The target is the DUF6471 domain-containing protein from Paraburkholderia caribensis, possibly a single domain of it, and the binder is a nanobody (VHH).

Target sequence: MTKTSSSGNSSEYELTARLLLKKQLLEHKITYKELSARLARKGIQESPRTIAQKLMRGRFQMAFFLQCMRAIGVEKVTLQCVPIEEEEDGELVENQ

Starting design: QVQLVESGGGLVQAGDSLRLSCAASGRTFRASSMGWFRQAPGKERERVASIHNLVGFIDYADSVKGRFTISRDNAKRTLYLQMNTLKPEDTAVYYCAARTWSGRDYWGQGTQVTVSS

Predicted starting complex, target first:
């Protein structure tokens, strides 16, 4: 499957974190430049370049996510967590 | 093991619509992402559309934006690709794919779509 990120930074959890933040920004029509400006007005120094790097890696802290939500005016985020993987009936762990 | 089965391909004329279906197992349907890929003869396989199953983020290849729509039916464990305004250049074998949370990829066997002018 073709991933949406470059090789070397792709774990599915990092991708999920990136997409969570990216989706919020796209839904509110906030560019990285605008997010940077809004964060700065709240005393948080993050350049547009640094924001882009954080999203690319998907390793930003949850605290940064919350700061972004406050900056764009989002008070509630509902998150469905990663499903617990289980073996299907009759399926064994055959592949590594 | 068969984890994904595509259906709905066929021969159609330019301008027609076609809907592809991908029946998934519980494992592949609960994967981190699912998508549609296609491969025309003599060409490399290319991504057509993908959806992140948890976040719902959808991405399309530029060549299909505005014409194709990916969707999921949770009750039927089925991924769909609605293909409108089909063009001869859309002719390919279309594959359903899923990537698990551990990064393993599953592929269907493919379904042929042929669009005649």
């Amino acid at each position: 499957m073709t991933k949406t990120s470059s090789s070397g930074n792709s774990s599915e959890y990092e991708l999920t974190a990136r997409l969570l933040l990216k989706k919020q920004l796209l839904e509110h029509k906030i560019t990285y430049k605008e997010l940077s400006a809004r964060l700065a007005r709240k005393g948080i120094q993050e350049s547009p370049r640094t924001i882009a790097q954080k999203l690319m890696r998907g390793r930003f802290q949850m605290a940064f996510f919350l700061q972004c939500m406050r900056a764009i005016g989002v008070e509630k985020v509902t998150l469905q967590c990663v499903p617990i993987e289980e073996e299907e009936d009759g399926e064994l762990v055959e592949n590594q | 093991q068969v984890q994904l089965v595509e259906s709905g391909g066929g021969l159609v004329q330019a301008g027609d619509s076609l809907r592809l279906s991908c029946a998934a197992s519980g494992r592949t349907f609960r994967a981190s992402s699912m998508g549609w890929f296609r491969q025309a003869p003599g060409k490399e396989r290319e991504r057509v559309a993908s959806i992140h199953n948890l976040v719902g983020f959808i991405d399309y290849a530029d060549s299909v934006k505005g014409r194709f729509t990916i969707s999921r039916d949770n009750a039927k464990r089925t991924l769909y690709l609605q293909m409108n305004t089909l063009k001869p250049e859309d002719t390919a074998v279309y594959y359903c794919a899923a990537r698990t949370w551990s990064g393993r990829d599953y592929w269907g066997q493919g379904t042929q779509v042929t669009v005649s002018s």

Residues are numbered sequentially along each chain, without an antibody numbering scheme. All structures here are computed, so every effect on binding is a prediction rather than a measurement.

The starting design sits against a helical stretch of the target and a loop beside it. Along the helix, binder Ser32 and His52 hydrogen bond to target Glu12 and Thr16, while binder Val55 and Phe57 cover the surface around target Leu19 and Lys23. Binder Leu54 and Arg30 rest on the loop, at target Gln80 to Pro83, and Trp101 of CDR3 spans both surfaces. Each variant is made from the best design so far, called the parent.

## Variant 1

In the Val55Asp, Gly103Asn variant, predicted recognition of the target is far poorer. No reliable pose emerges. In the parent, Val55 of CDR2 lies against target Leu19, Leu20 and Lys23, while Gly103 of CDR3 only grazes target Glu12. Burying a carboxylate beside leucines is probably costly, though either substitution could contribute.

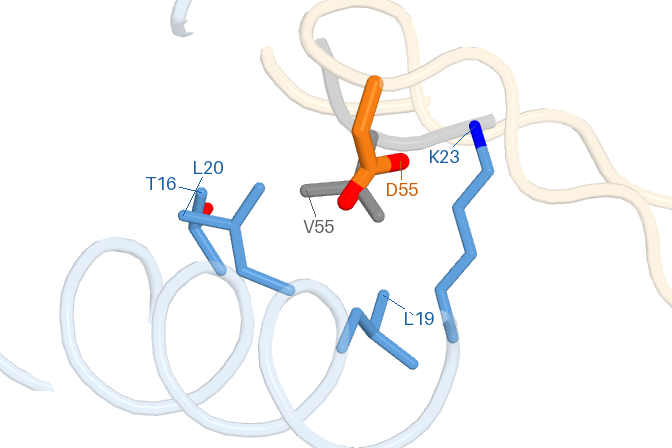
Val55Asp near target Thr16, Leu19, Leu20 and Lys23, with the old side chain gray, the new one orange and target residues blue. These views use one predicted model apiece and draw its polar contacts as dashes; the text follows the consensus of the predictions, so the two can differ.

## Variant 2

Predicted affinity after Ser32Leu, Leu54Phe and Thr100Val stands far below that of the parent. The binder cannot be placed with confidence. Leucine lacks the hydroxyl that Ser32 of CDR1 offers target Glu12, and phenylalanine may be too rigid for the spot Leu54 fills on the target loop. Thr100 of CDR3 has little contact to lose.

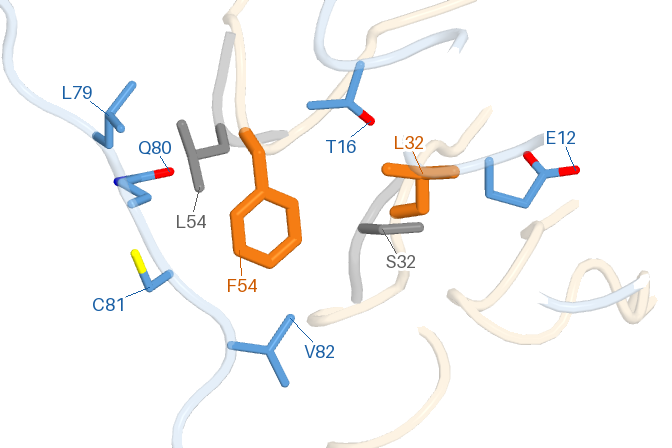
Leu54Phe and Ser32Leu with target Glu12, Thr16 and Leu79 to Val82.

## Variant 3

The modelled affinity of the Gly56Asp, Phe57Ala, Arg99Ile variant comes out behind the parent's. Its pose is uncertain. Alanine cannot replace the Phe57 ring, which covers target Leu19, Lys22, Lys23 and Leu26, and isoleucine removes a positive charge beside target Glu12. Both plausibly matter, while Gly56 only brushes target Lys23 in the parent.

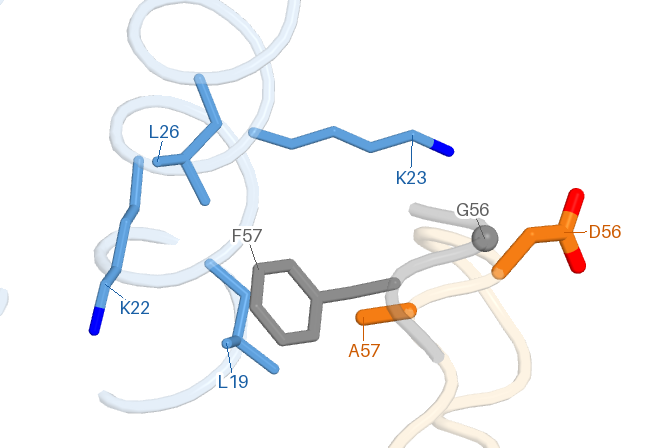
Phe57Ala and Gly56Asp with target Leu19, Lys22, Lys23 and Leu26.

## Variant 4

Following Gly26His and Trp101Arg, computed affinity decreases relative to the parent. No dependable complex results. Gly26 of CDR1 has no lasting target contact, whereas Trp101 packs against target Glu12, Tyr13, Thr16, Val82 and Pro83. Losing that broad ring is the likelier cause.

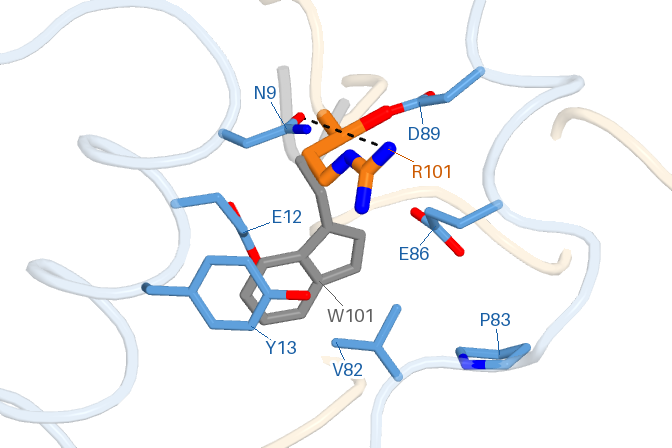
Trp101Arg amid target Glu12, Tyr13, Val82, Pro83 and their neighbours.

## Variant 5

The His52Asn variant is predicted to engage the target about as strongly as the parent does. Asparagine keeps this CDR2 position's hydrogen bond to target Thr16 and its packing on target Leu19, but no longer packs on Thr16. The pose shifts, and binder Leu54 trades target Gln80 and Val82 for Thr16 and Leu79. A smaller polar side chain seems adequate, but the parent is retained.

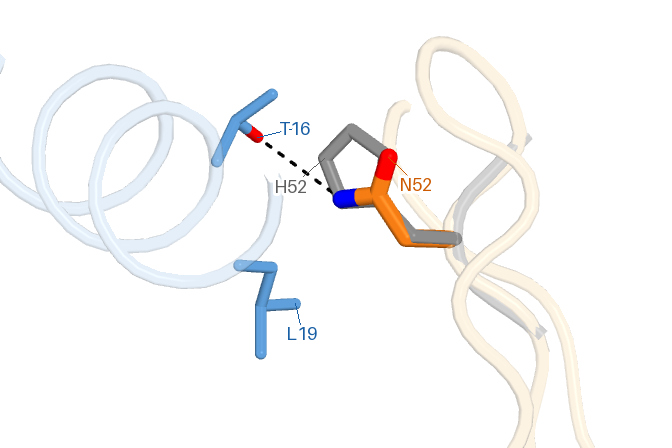
His52Asn with target Thr16 and Leu19, the old binder laid onto the new pose.

## Variant 6

The predicted interaction between the target and the Arg27Lys, Asp59Asn, Trp101Leu variant suffers badly. The binding mode is unresolved. Leucine offers much less surface than Trp101, and lysine may not reproduce the salt bridge from binder Arg27 to target Glu87. Asp59 of CDR2 has no stable contact in the parent.

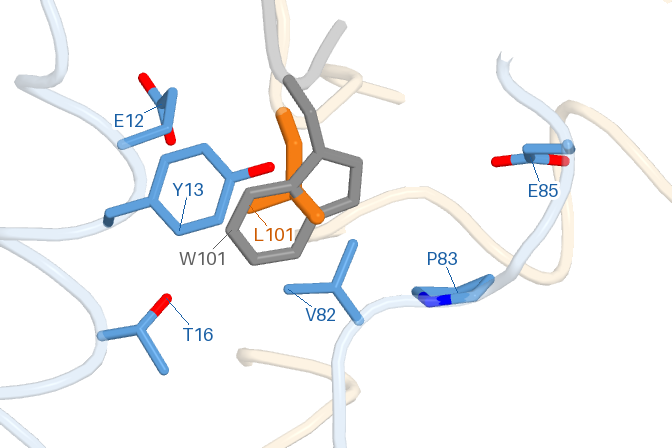
Trp101Leu with target Glu12, Tyr13, Thr16, Val82, Pro83 and Glu85.

## Variant 7

In the Ser32Leu, Ser33Arg, Trp101Phe variant, modelled recognition of the target is poorer. No placement is convincing. Two binder residues that meet target Glu12 change together, with position 32 losing its hydroxyl and position 101 getting a smaller ring. Ser33 has no persistent contact, so the effect of arginine there is unclear.

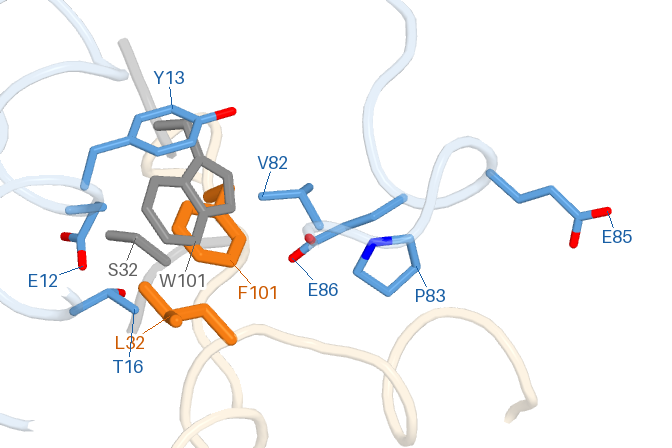
Trp101Phe and Ser32Leu with target residues including Glu12, Tyr13, Thr16 and Val82.

## Variant 8

Expected affinity after Ser32Tyr stands far below the parent's. This substitution alone leaves the binder without a credible pose. Tyrosine has a hydroxyl too, but carries it beyond a bulky ring, which suggests that the space beside target Glu12 suits a short hydrogen-bond donor.

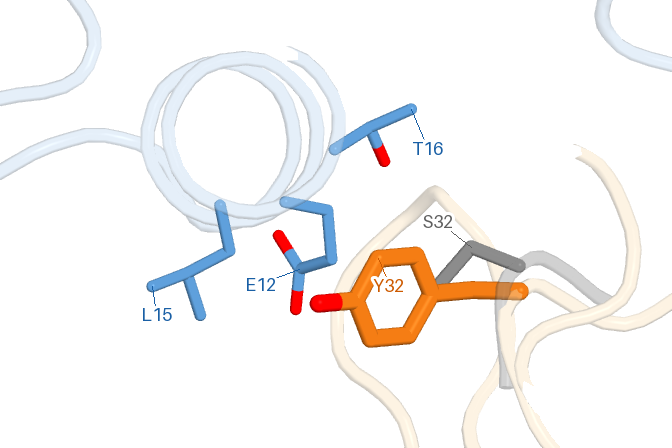
Ser32Tyr with target Glu12, Leu15 and Thr16.

## Variant 9

The predicted affinity of the Leu54Met, Gly103Ser variant comes out ahead of the parent's. The pose shifts. Where Leu54 packs on target Gln80, Cys81 and Val82, Met54 packs on Thr16, Leu79 and Cys81 and forms a backbone-to-backbone hydrogen bond with Gln80. Its flexible chain may fit better between helix and loop.

Ser103 adds a hydrogen bond to target Glu12, which glycine hardly reaches. Binder Val55 loses target Leu19, and target Val82 passes from binder Trp101 to Arg30. Either substitution could supply the gain, and both are carried forward.

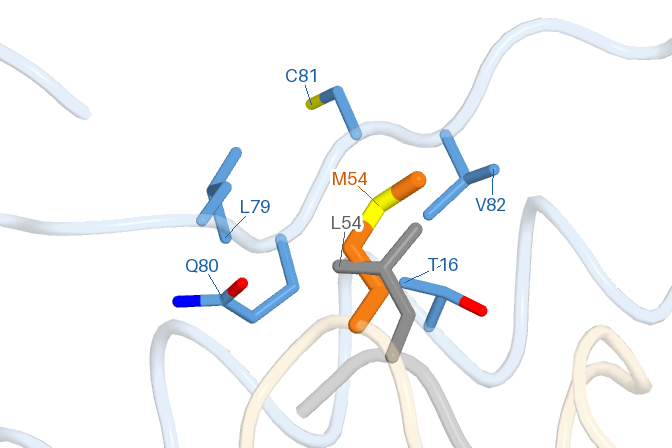
Leu54Met with target Thr16 and Leu79 to Val82.

## Variant 10

Following Ser32Ala and Met54Ala, modelled affinity decreases relative to the parent. Ala32 cannot make the serine's hydrogen bond to target Glu12. Ala54 keeps the backbone bond to target Gln80 but loses the packing on Thr16, Leu79 and Cys81. Small size and backbone contact apparently cannot replace these side-chain interactions.

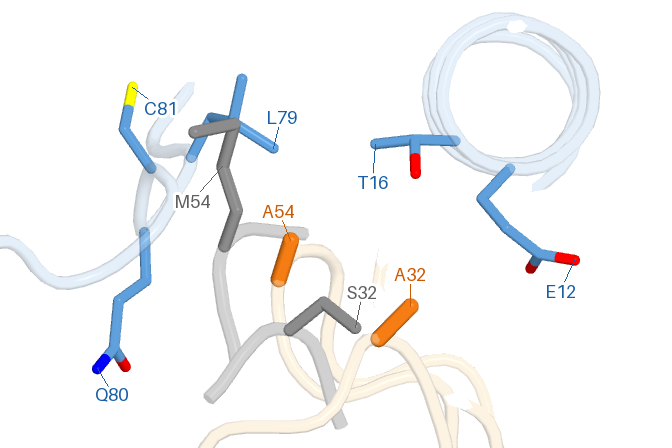
Met54Ala and Ser32Ala with target Glu12, Thr16 and Leu79 to Cys81.

## Variant 11

The Asn53Ile, Val55Tyr, Ser103Lys variant is expected to engage the target far less strongly than the parent does. Its position on the target is ill defined. Tyrosine may crowd the spot Val55 occupies against target Leu20 and Lys23. Lysine complements target Glu12 in charge but may be too long to replace Ser103. Asn53 of CDR2 only skims target Gln80 in the parent.

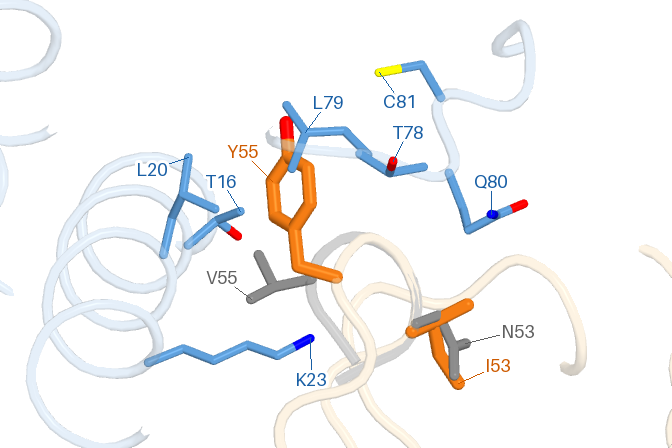
Val55Tyr and Asn53Ile with target Thr16, Leu20, Lys23 and Thr78 to Cys81, the variant laid onto the parent's pose.

## Variant 12

The computed interaction between the target and the Ser32Lys, Arg99His, Trp101Asn variant suffers severely. No trustworthy pose is found. All the replaced residues contact target Glu12, and Trp101 also covers target Tyr13 and Thr16. A lysine near the glutamate does not rescue the combination, perhaps because fit matters more here than charge.

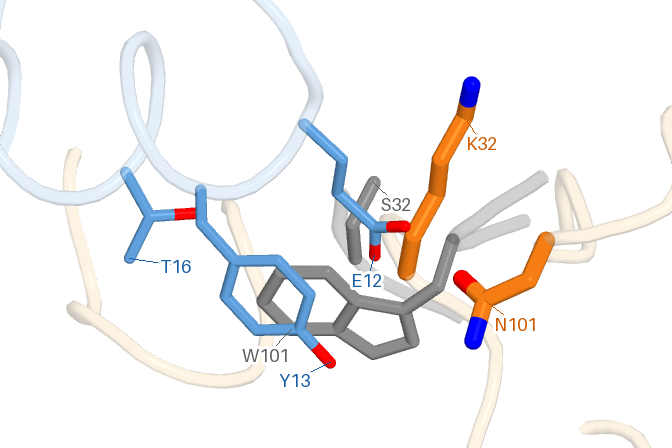
Trp101Asn and Ser32Lys with target Glu12, Tyr13 and Thr16.

## Variant 13

In the His52Asn variant of the current parent, predicted recognition of the target is better. As before, asparagine keeps the hydrogen bond to target Thr16 and the contact with Leu19, while giving up histidine's packing on Thr16. The pose shifts, and binder Arg99 reaches target Lys3.

The same substitution is neutral in the starting design, so its value seems to depend on Met54, Ser103 or both, though the contacts do not show why. Asn52 is carried forward.

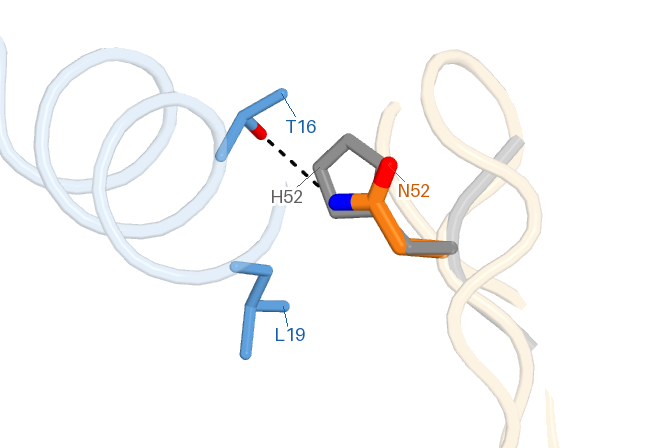
His52Asn with target Thr16 and Leu19.

## Variant 14

Predicted affinity after Gly26Phe stands about level with the parent's. The ring gives this CDR1 position a contact with target Glu85, while binder Arg99 loses target Lys3. Packing on a charged residue at the edge of the site may be worth little, and Gly26 stays.

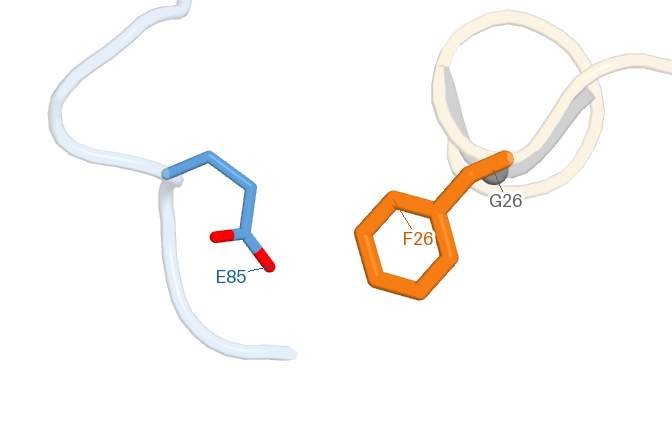
Gly26Phe with target Glu85.

## Variant 15

The computed affinity of the Trp101Phe, Ser103Gly variant comes out behind the parent's. Phe101 keeps target Tyr13 but loses the tryptophan's contacts with Glu12 and Thr16. Gly103 gives up the hydrogen bonds that Ser103 now makes to target Ser11 and Glu12. A new salt bridge from binder Arg99 to target Glu12 apparently does not compensate.

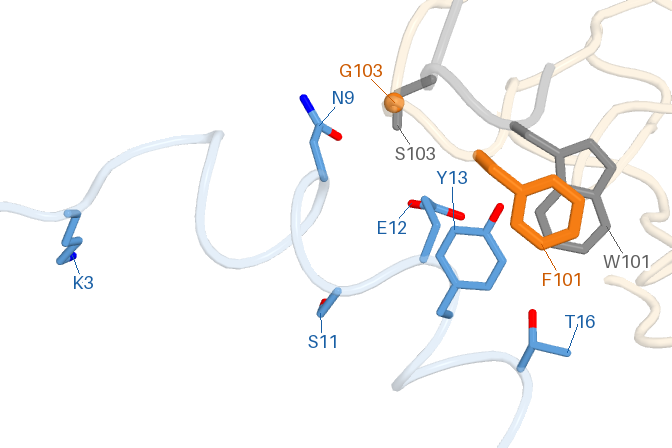
Trp101Phe and Ser103Gly with target residues including Ser11, Glu12, Tyr13 and Thr16.

## Variant 16

Following Arg30Trp, Asn53Ile and Ser102Gly, predicted affinity increases over the parent. In CDR1, Arg30 packs on target Val82 and forms a salt bridge with Glu85, whereas Trp30 spreads over target Gln80, Val82, Pro83 and Glu86. The pose shifts, framework Arg77 gains a salt bridge with target Glu86, and binder Met54 loses target Cys81.

Ile53 remains at the fringe of target Gln80, and position 102 has no lasting contact before or after. A flat ring against valine and proline is the likeliest source of the gain, but it is not tested alone. All three substitutions are carried forward.

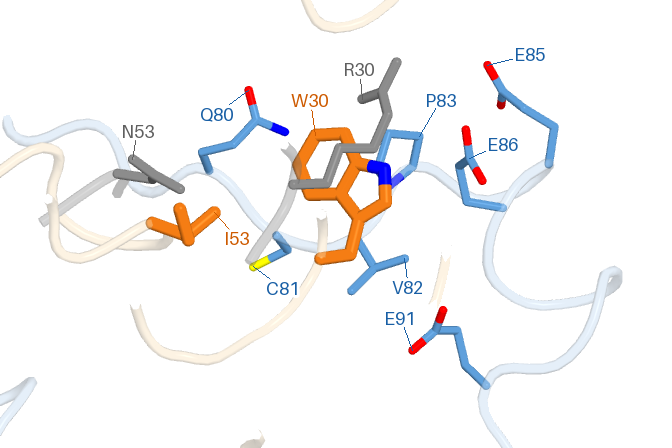
Arg30Trp and Asn53Ile with target Gln80 to Pro83, Glu85, Glu86 and Glu91.

## Variant 17

The Ser32Pro, Met54Ser, Trp101Phe variant is predicted to engage the target far less strongly than the parent does. Pro32 touches target Glu12 without the serine's hydrogen bond. Ser54 adds a hydrogen bond to the backbone of target Gln80 but loses the packing on Thr16 and Leu79, and Phe101 trades target Thr16 for Val82.

Binder Trp30 also loses target Gln80 and Val82, and binder Ser103 no longer bonds to target Glu12, although Ser33 now does. The new polar contacts seem too little to offset these losses.

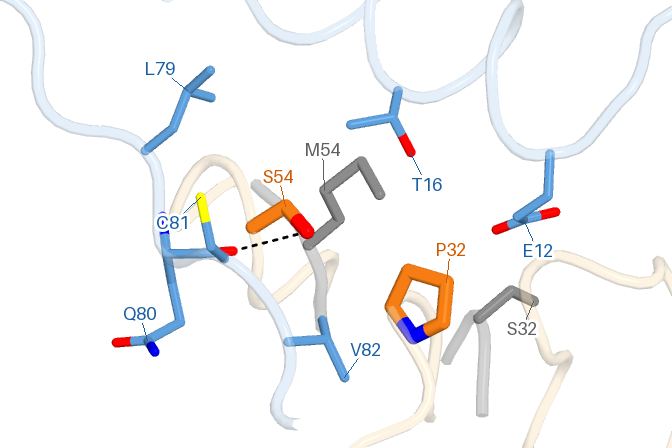
Met54Ser and Ser32Pro with target Glu12, Thr16 and Leu79 to Val82.

## The best design

Variant 16 is the best overall, with a confidently modelled interface and predicted binding far better than that of the starting design. It carries Arg30Trp, His52Asn, Asn53Ile, Leu54Met, Ser102Gly and Gly103Ser.

Final sequence: QVQLVESGGGLVQAGDSLRLSCAASGRTFWASSMGWFRQAPGKERERVASINIMVGFIDYADSVKGRFTISRDNAKRTLYLQMNTLKPEDTAVYYCAARTWGSRDYWGQGTQVTVSS

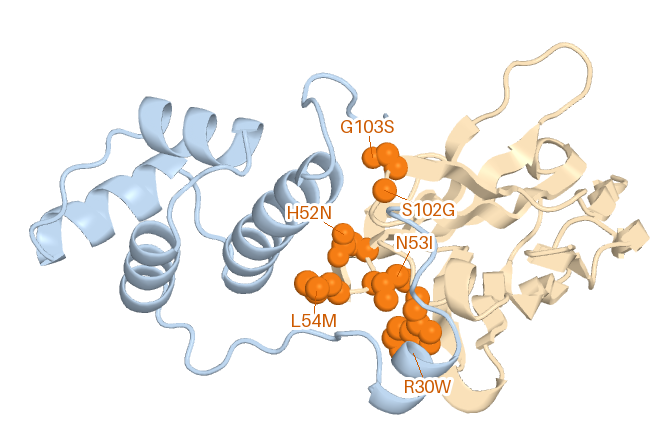
The final complex, with the target pale blue, the binder pale orange and side chains that differ from the start as orange spheres.

## What this target wants

The predictions favor short hydrogen-bond donors along the target helix: serines at binder positions 32 and 103 for target Glu12, and asparagine at 52 for target Thr16 once Met54 and Ser103 are present. Around them, they favor hydrophobic cover. Trp101 lies over target Glu12, Tyr13 and Thr16, while Val55 and Phe57 cover target Leu19 to Leu26. On the target loop, the preferred design has a flexible Met54 reaching Leu79 and a broad Trp30 over Val82 and Pro83. Binder Arg99 and Arg77 sit by target Glu12 and Glu86.

The predictions argue against bulk or loss of the hydroxyl at binder position 32, a very short side chain at 54, a charged or large residue at 55, and any of the tested replacements for Phe57 or Trp101. Of these warnings, only Ser32Tyr rests on a single substitution, and the others are inferred from combinations.